# Mutating a nanobody against an internalin-like protein

The starting design is a 126-residue nanobody, modelled without any confident placement on its target, an internalin-like protein from Treponema pedis. All structures and binding outcomes here are computer predictions, and none has been measured.

Target: MQGCTALTYLYCGNNQLASLNVQGFTALMYLYCNNNQLNSLNVQGLTALREVGCRNNKITSLNVQDCTALEWLSCYNNKLNEEAFILLFTDLPSRSSYAIKGTCYLYREADPTEGNCTDFTLSPALQAAFNNAKAKNWKMYKFIDSVGAEI

Starting nanobody: QVQLVESGGGPVEAGGSLRLSCAASGRTDDIFIIAWFRQAPGKEREFLSVLDWVTGTTSIADSVKGRFTMSRDPAKITVYLQMNGLKPEDTAVYYCAAHPGRSLNARIIQRLADDWGQGTQVTVSS

Numbering runs sequentially along each chain and follows no antibody scheme. Every mutation is in the nanobody, and each mutant is built on and compared with the running best, initially the starting design.

1. F32->L + D114->E leaves predicted binding essentially unchanged. A smaller hydrophobic residue in CDR1 and a longer acid in CDR3 still give no reliable pose, and neither is kept.

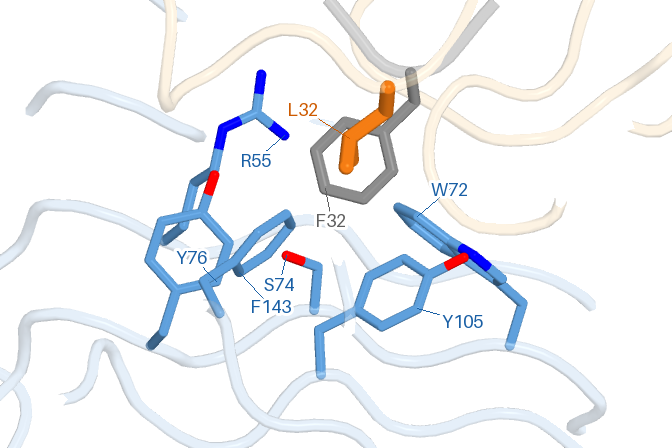
F32->L near target R55, W72 and F143, with the old side chain in gray, the new one in orange and target residues in blue. Throughout, dashed lines are the polar contacts of just the one model drawn; the text counts only contacts that most of the models share.

2. D30->Y + G101->L reduces predicted binding. The pair removes a negative charge from CDR1 and adds bulk to both CDR1 and CDR3. With the placement uncertain before and after, contacts cannot explain the loss.

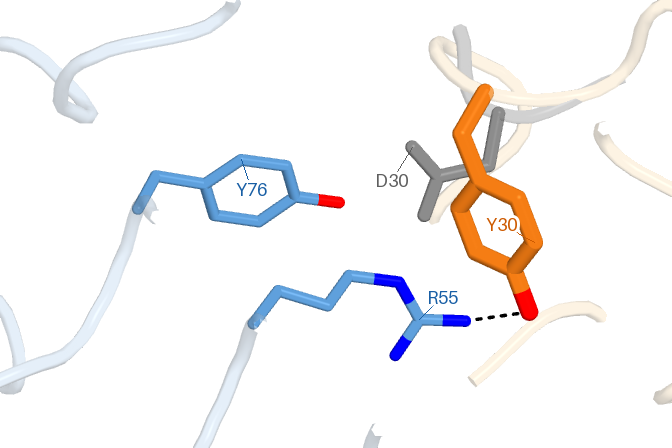
D30->Y with target R55 and Y76, the old nanobody laid onto the new pose.

3. F32->S + G101->I gives weaker predicted binding. CDR1 gives up an aromatic ring while a flexible CDR3 glycine becomes a branched residue. The pose remains unresolved, and either mutation could be responsible.

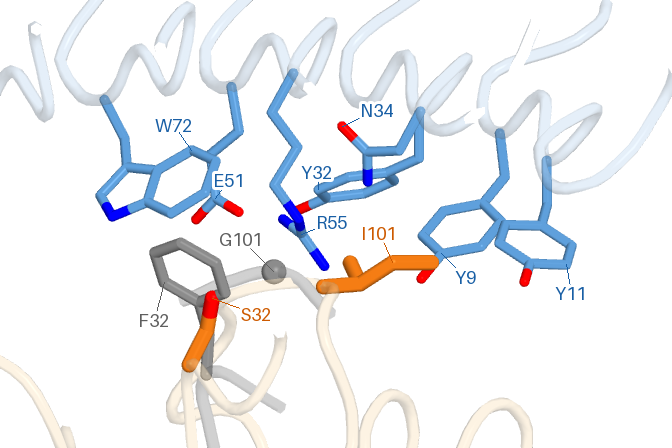
F32->S + G101->I with target Y32, E51, R55 and W72.

4. With F32->Y + L104->E, predicted binding is reduced. Both mutations add polarity, a hydroxyl in CDR1 and a charge in CDR3, but there is no dependable interface to interpret. The starting design remains the running best.

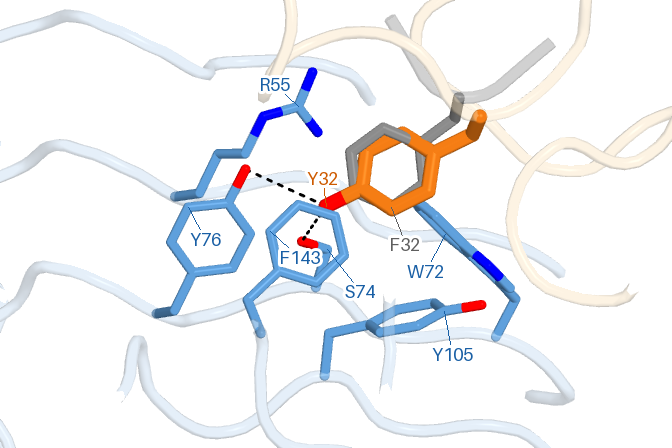
F32->Y with target R55, W72, Y76 and F143.

5. R102->G improves predicted binding. The nanobody now settles into a defined pose, with the backbone of G102 in CDR3 hydrogen bonding to target E51. An arginine might seem the natural partner for a glutamate, but this bond needs no side chain, and removing the bulk may let the loop approach more easily. This mutant becomes the running best.

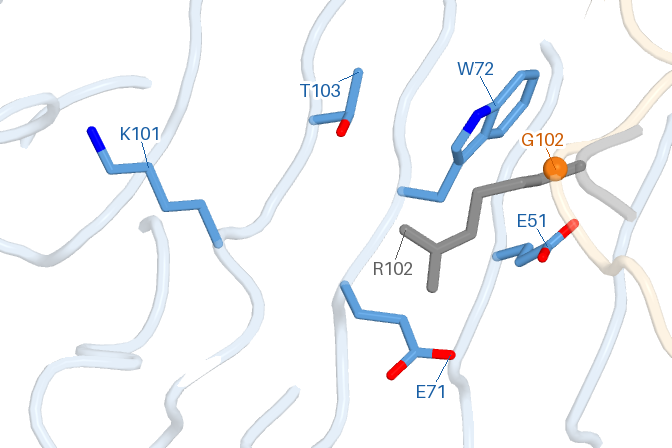
R102->G with target E51, E71 and W72.

6. R27->K + S103->E leaves predicted binding about the same. In CDR1, R27 hydrogen bonds to and rests against target N35, whereas lysine only grazes target N14. In CDR3, E103 keeps serine's backbone bond to target E51 and adds a hydrogen bond to target Y30, but brings its negative charge close to target E51 and E71. Gains and costs may cancel, and neither mutation is kept.

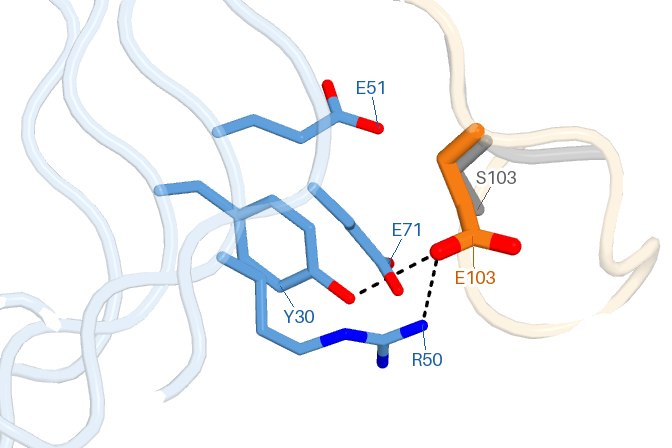
S103->E with target Y30, E51 and E71.

7. V54->Y + D114->W makes little difference to predicted binding. V54 in CDR2 lies against target Y105, Y141, F143 and G148. Tyrosine instead meets F143 and S146 and forms a backbone-to-backbone hydrogen bond with G148. Tryptophan at 114 loses aspartate's hydrogen bond and packing with target Y11. Other bonds shuffle too, including the loss of the salt bridge from nanobody D30 to target R55. The larger rings bring no net benefit and are dropped.

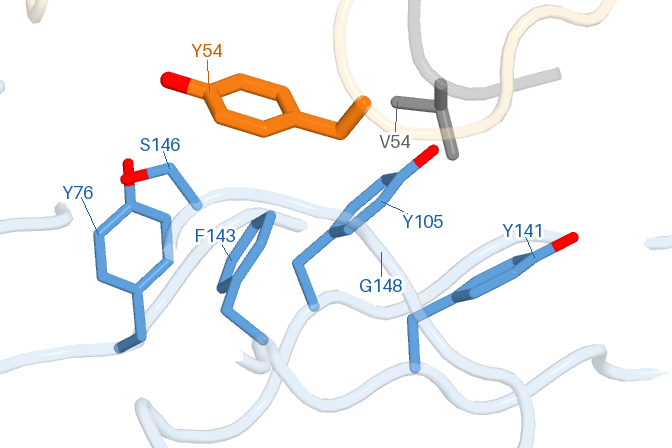
V54->Y with target Y105, F143, S146 and G148.

8. F32->M + P100->V strengthens predicted binding. Methionine retains phenylalanine's contacts with target R55, W72, Y105 and F143, giving up only Y76. In CDR3, valine keeps proline's packing on target Y32 and its backbone bond to R55, and also reaches target Y11. Nanobody H99 gains a hydrogen bond to target Y32 as L112 leaves that ring. Flexible methionine and compact valine plausibly suit these aromatic surfaces, though their contributions are not separated here. Both are carried forward.

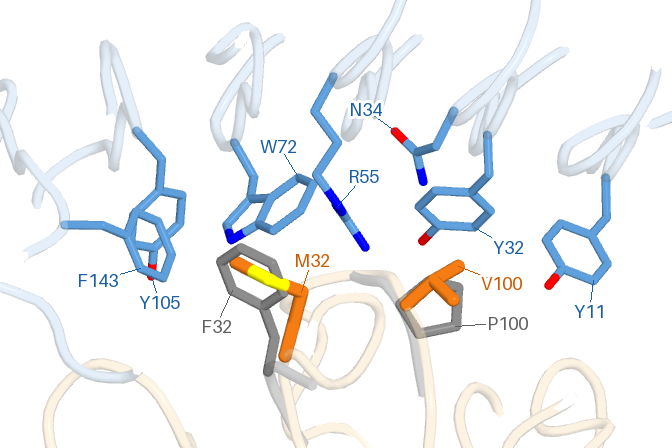
F32->M + P100->V with target Y11, Y32, R55 and W72.

9. M32->K + H99->M sharply reduces predicted binding. The mutant no longer holds a reliable pose. Lysine puts a positive charge where methionine lay against target R55 and three aromatic rings, while methionine at 99 cannot reproduce histidine's hydrogen bond to target Y32. Either could explain the loss.

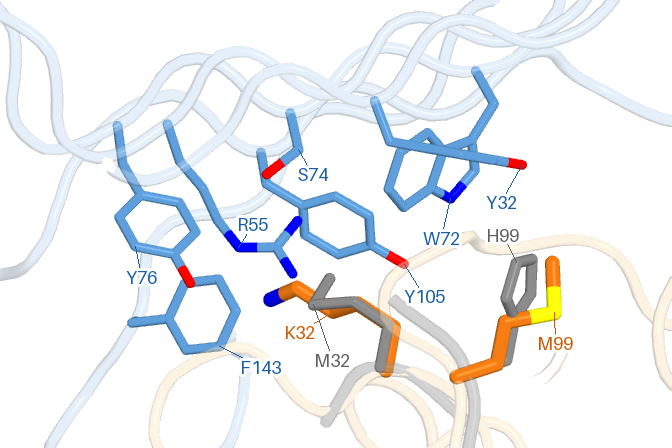
M32->K + H99->M laid onto the earlier design's pose, with target Y32, R55 and W72.

10. With L104->M + D114->K, predicted binding is stronger. Position 104 has no persistent target contact with either residue. D114 by now only brushes target Y11, whereas lysine packs against it, probably helped by its long hydrocarbon stem. Nanobody D29 gains hydrogen bonds to target R55 and N56, while M32 loses target Y105 and V100 loses its backbone bond to R55. The gain belongs to the pair, and both enter the running best.

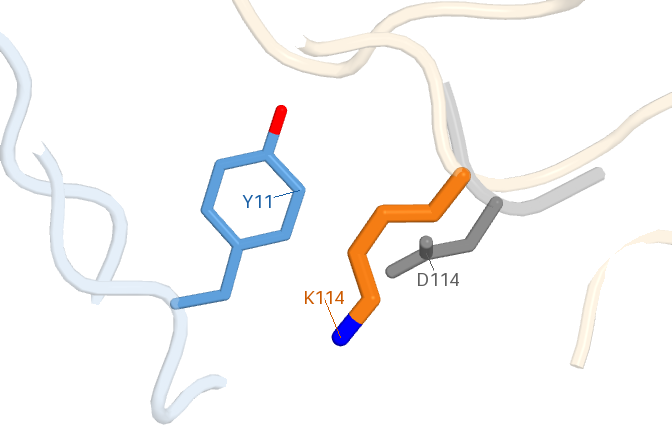
D114->K with target Y11.

11. V100->P + R111->Q weakens predicted binding. Proline keeps the contact with target Y32 and recovers Y11 and the backbone bond to R55. Position 111 merely exchanges a faint contact with target Y30 for one with Y9. The cost may lie in CDR1, where R27 loses its hold on target N14 and D29 its backbone bond to target R55.

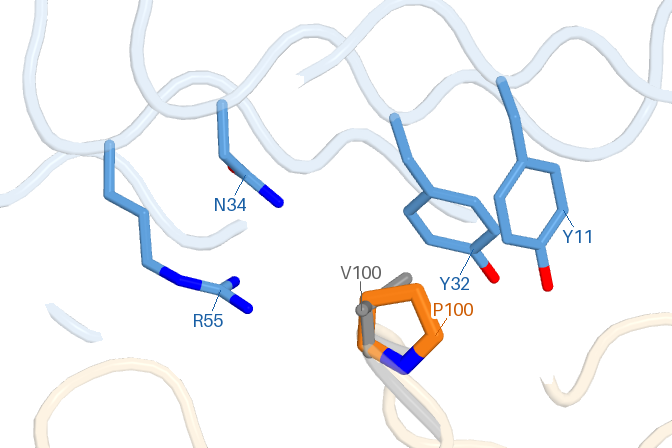
V100->P with target Y11, Y32 and R55.

12. M32->F + G102->R makes predicted binding much weaker. Phenylalanine adds target Y105 and F143 to methionine's current partners, R55, W72 and Y76. Arginine keeps the backbone bond to target E51 and adds packing on W72. Nanobody R27 stops packing on target N14, but that seems a small loss for so large a drop. More contact is no guarantee of a better fit.

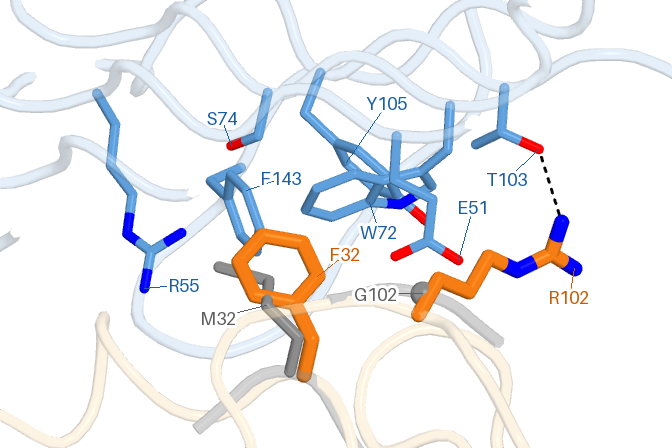
M32->F + G102->R with target E51, R55, W72 and F143.

13. V54->W + G102->F also cuts predicted binding steeply. Tryptophan keeps target F143 and the backbone bond to G148, trading Y105 for S146 and V147. F102 keeps the bond to target E51 and leans on W72, as arginine did. The contacts alone do not explain the drop. Bulk at 102 is a suspect, since a large ring at 54 was tolerated in mutant 7.

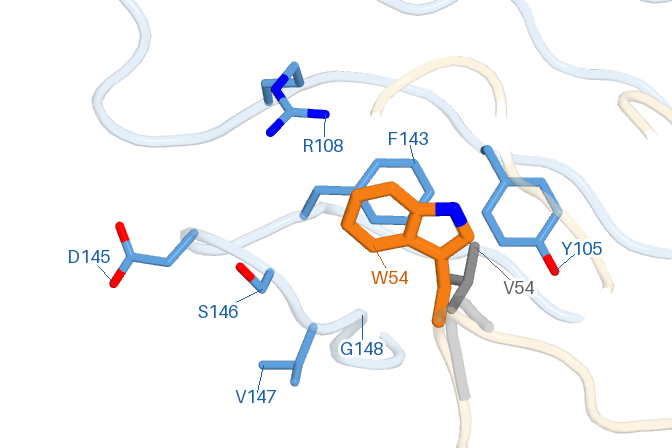
V54->W with target Y105, F143, S146 and V147.

14. V100->P, this time alone, reduces predicted binding. Proline again gains target Y11 and the backbone bond to R55, while nanobody R27 and D29 lose the same contacts as in mutant 11. Proline is therefore enough to cause a loss, perhaps because its rigid ring changes how CDR3 and CDR1 sit together. Valine stays.

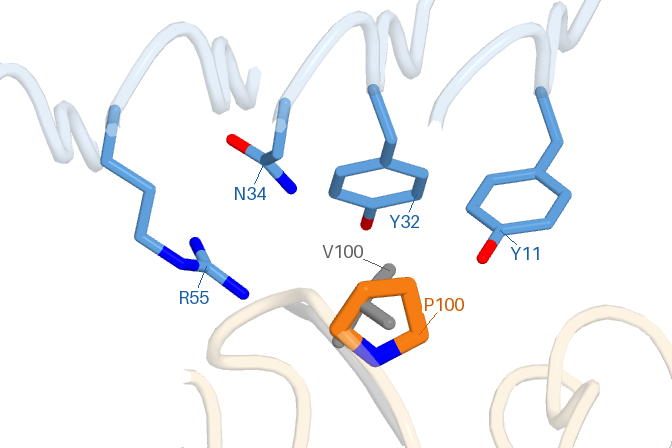
V100->P with target Y11, Y32, N34 and R55.

15. V54->A + R111->Q improves predicted binding. Alanine preserves valine's packing on target Y105 and F143 and its backbone bond to G148, so a methyl group appears sufficient here. Glutamine gives up arginine's slight contact with target Y30, and nanobody V100 regains its backbone bond to target R55. Trimming these side chains may ease the fit, though neither is tested alone. This mutant is the new running best.

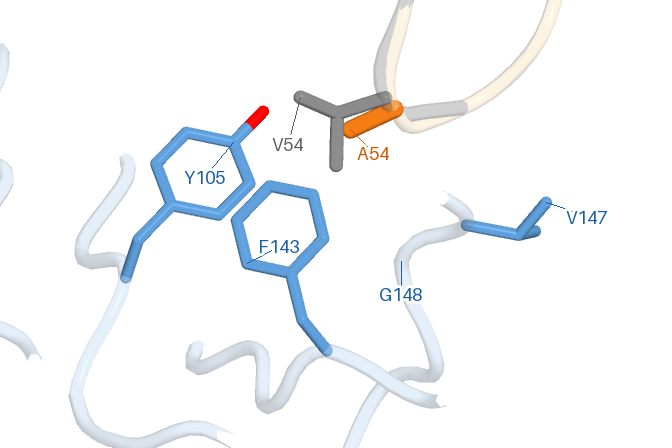
V54->A with target Y105, F143 and G148.

16. G101->Y greatly weakens predicted binding. Glycine only skims target Y32, E51 and W72, and with tyrosine the defined pose disappears. This CDR3 position probably has little room, or needs a backbone shape that favors glycine. That would also fit the losses in the earlier pairs carrying leucine or isoleucine here.

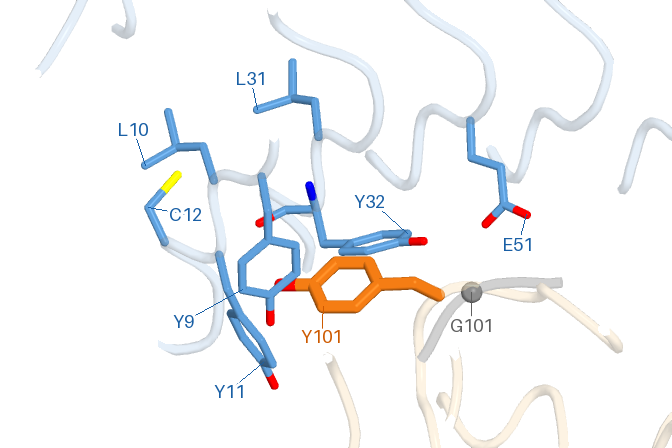
G101->Y laid onto the earlier design's pose, with target Y11, Y32 and E51.

17. With V100->G, predicted binding falls a long way. The backbone bond to target R55 survives, but valine's packing on target Y11 and Y32 is gone. Nanobody D29, D30 and H99 also lose hydrogen bonds to target N56, N14 and Y32, respectively. Although nanobody L112 moves against target Y32, this position seems to need a side chain of its own to steady the interface.

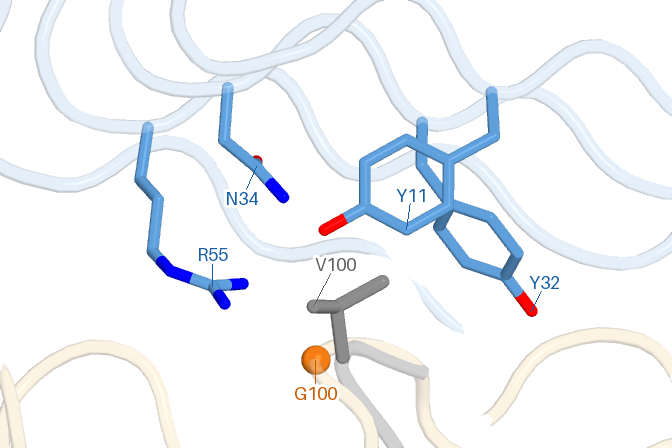
V100->G with target Y11, Y32 and R55.

18. G102->R on its own leaves predicted binding far weaker. The backbone still bonds to target E51 and arginine adds contact with W72, while nanobody D29 loses its hydrogen bond to target N56. These small shifts hardly account for the drop, but it agrees with mutants 5, 12 and 13, suggesting that a large side chain here crowds or strains the loop. Glycine stays.

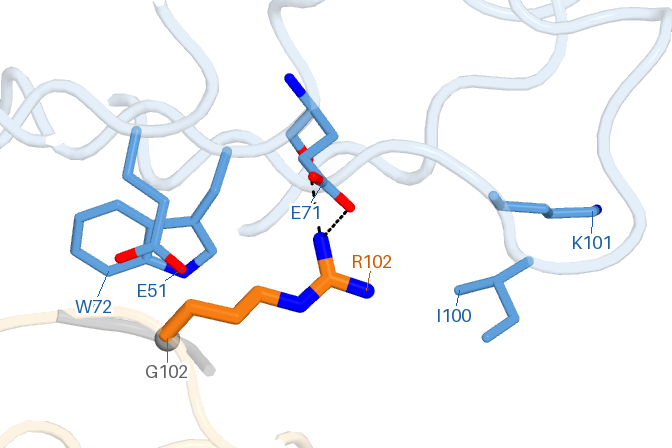
G102->R with target E51, E71 and W72.

The overall best is mutant 15, which carries F32->M + V54->A + P100->V + R102->G + L104->M + R111->Q + D114->K. It has a confidently modelled interface and much stronger predicted binding than the start.

Final nanobody: QVQLVESGGGPVEAGGSLRLSCAASGRTDDIMIIAWFRQAPGKEREFLSVLDWATGTTSIADSVKGRFTMSRDPAKITVYLQMNGLKPEDTAVYYCAAHVGGSMNARIIQQLAKDWGQGTQVTVSS

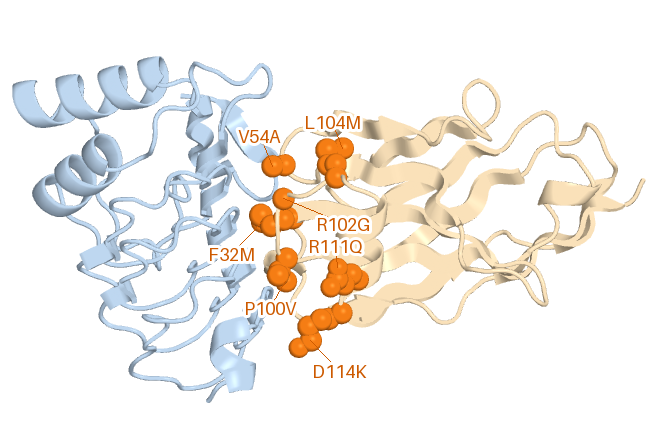
The final complex, with the target in pale blue, the nanobody in pale orange and side chains that differ from the start as orange spheres.

Against this target, the predictions favor a CDR3 that lies close to the surface. Glycine is preferred at nanobody positions 101 and 102, with the backbones of 102 and 103 bonding to target E51. Position 100 does best with valine, a compact hydrophobic side chain against target Y11 and Y32. Nanobody H99, I108, L112 and K114 also cover the tyrosine patch formed by target Y9, Y11, Y30 and Y32.

In CDR1, the favored design uses polar R27, D29 and D30 to bond with the target's N14, N35, N56 and R55, including a salt bridge from D30 to R55. Flexible, uncharged M32 rests on target R55, W72 and F143. In CDR2, small A54 is enough to touch target Y105 and F143 while its backbone pairs with G148, flanked by W53 bonding to target S146 and T55 resting on Y141.

The predictions argue most clearly against bulk at 101 or 102 and against glycine or proline at 100. Lysine at 32 together with methionine at 99 is also disfavored, and large rings at 54 show no benefit in the pairs tested.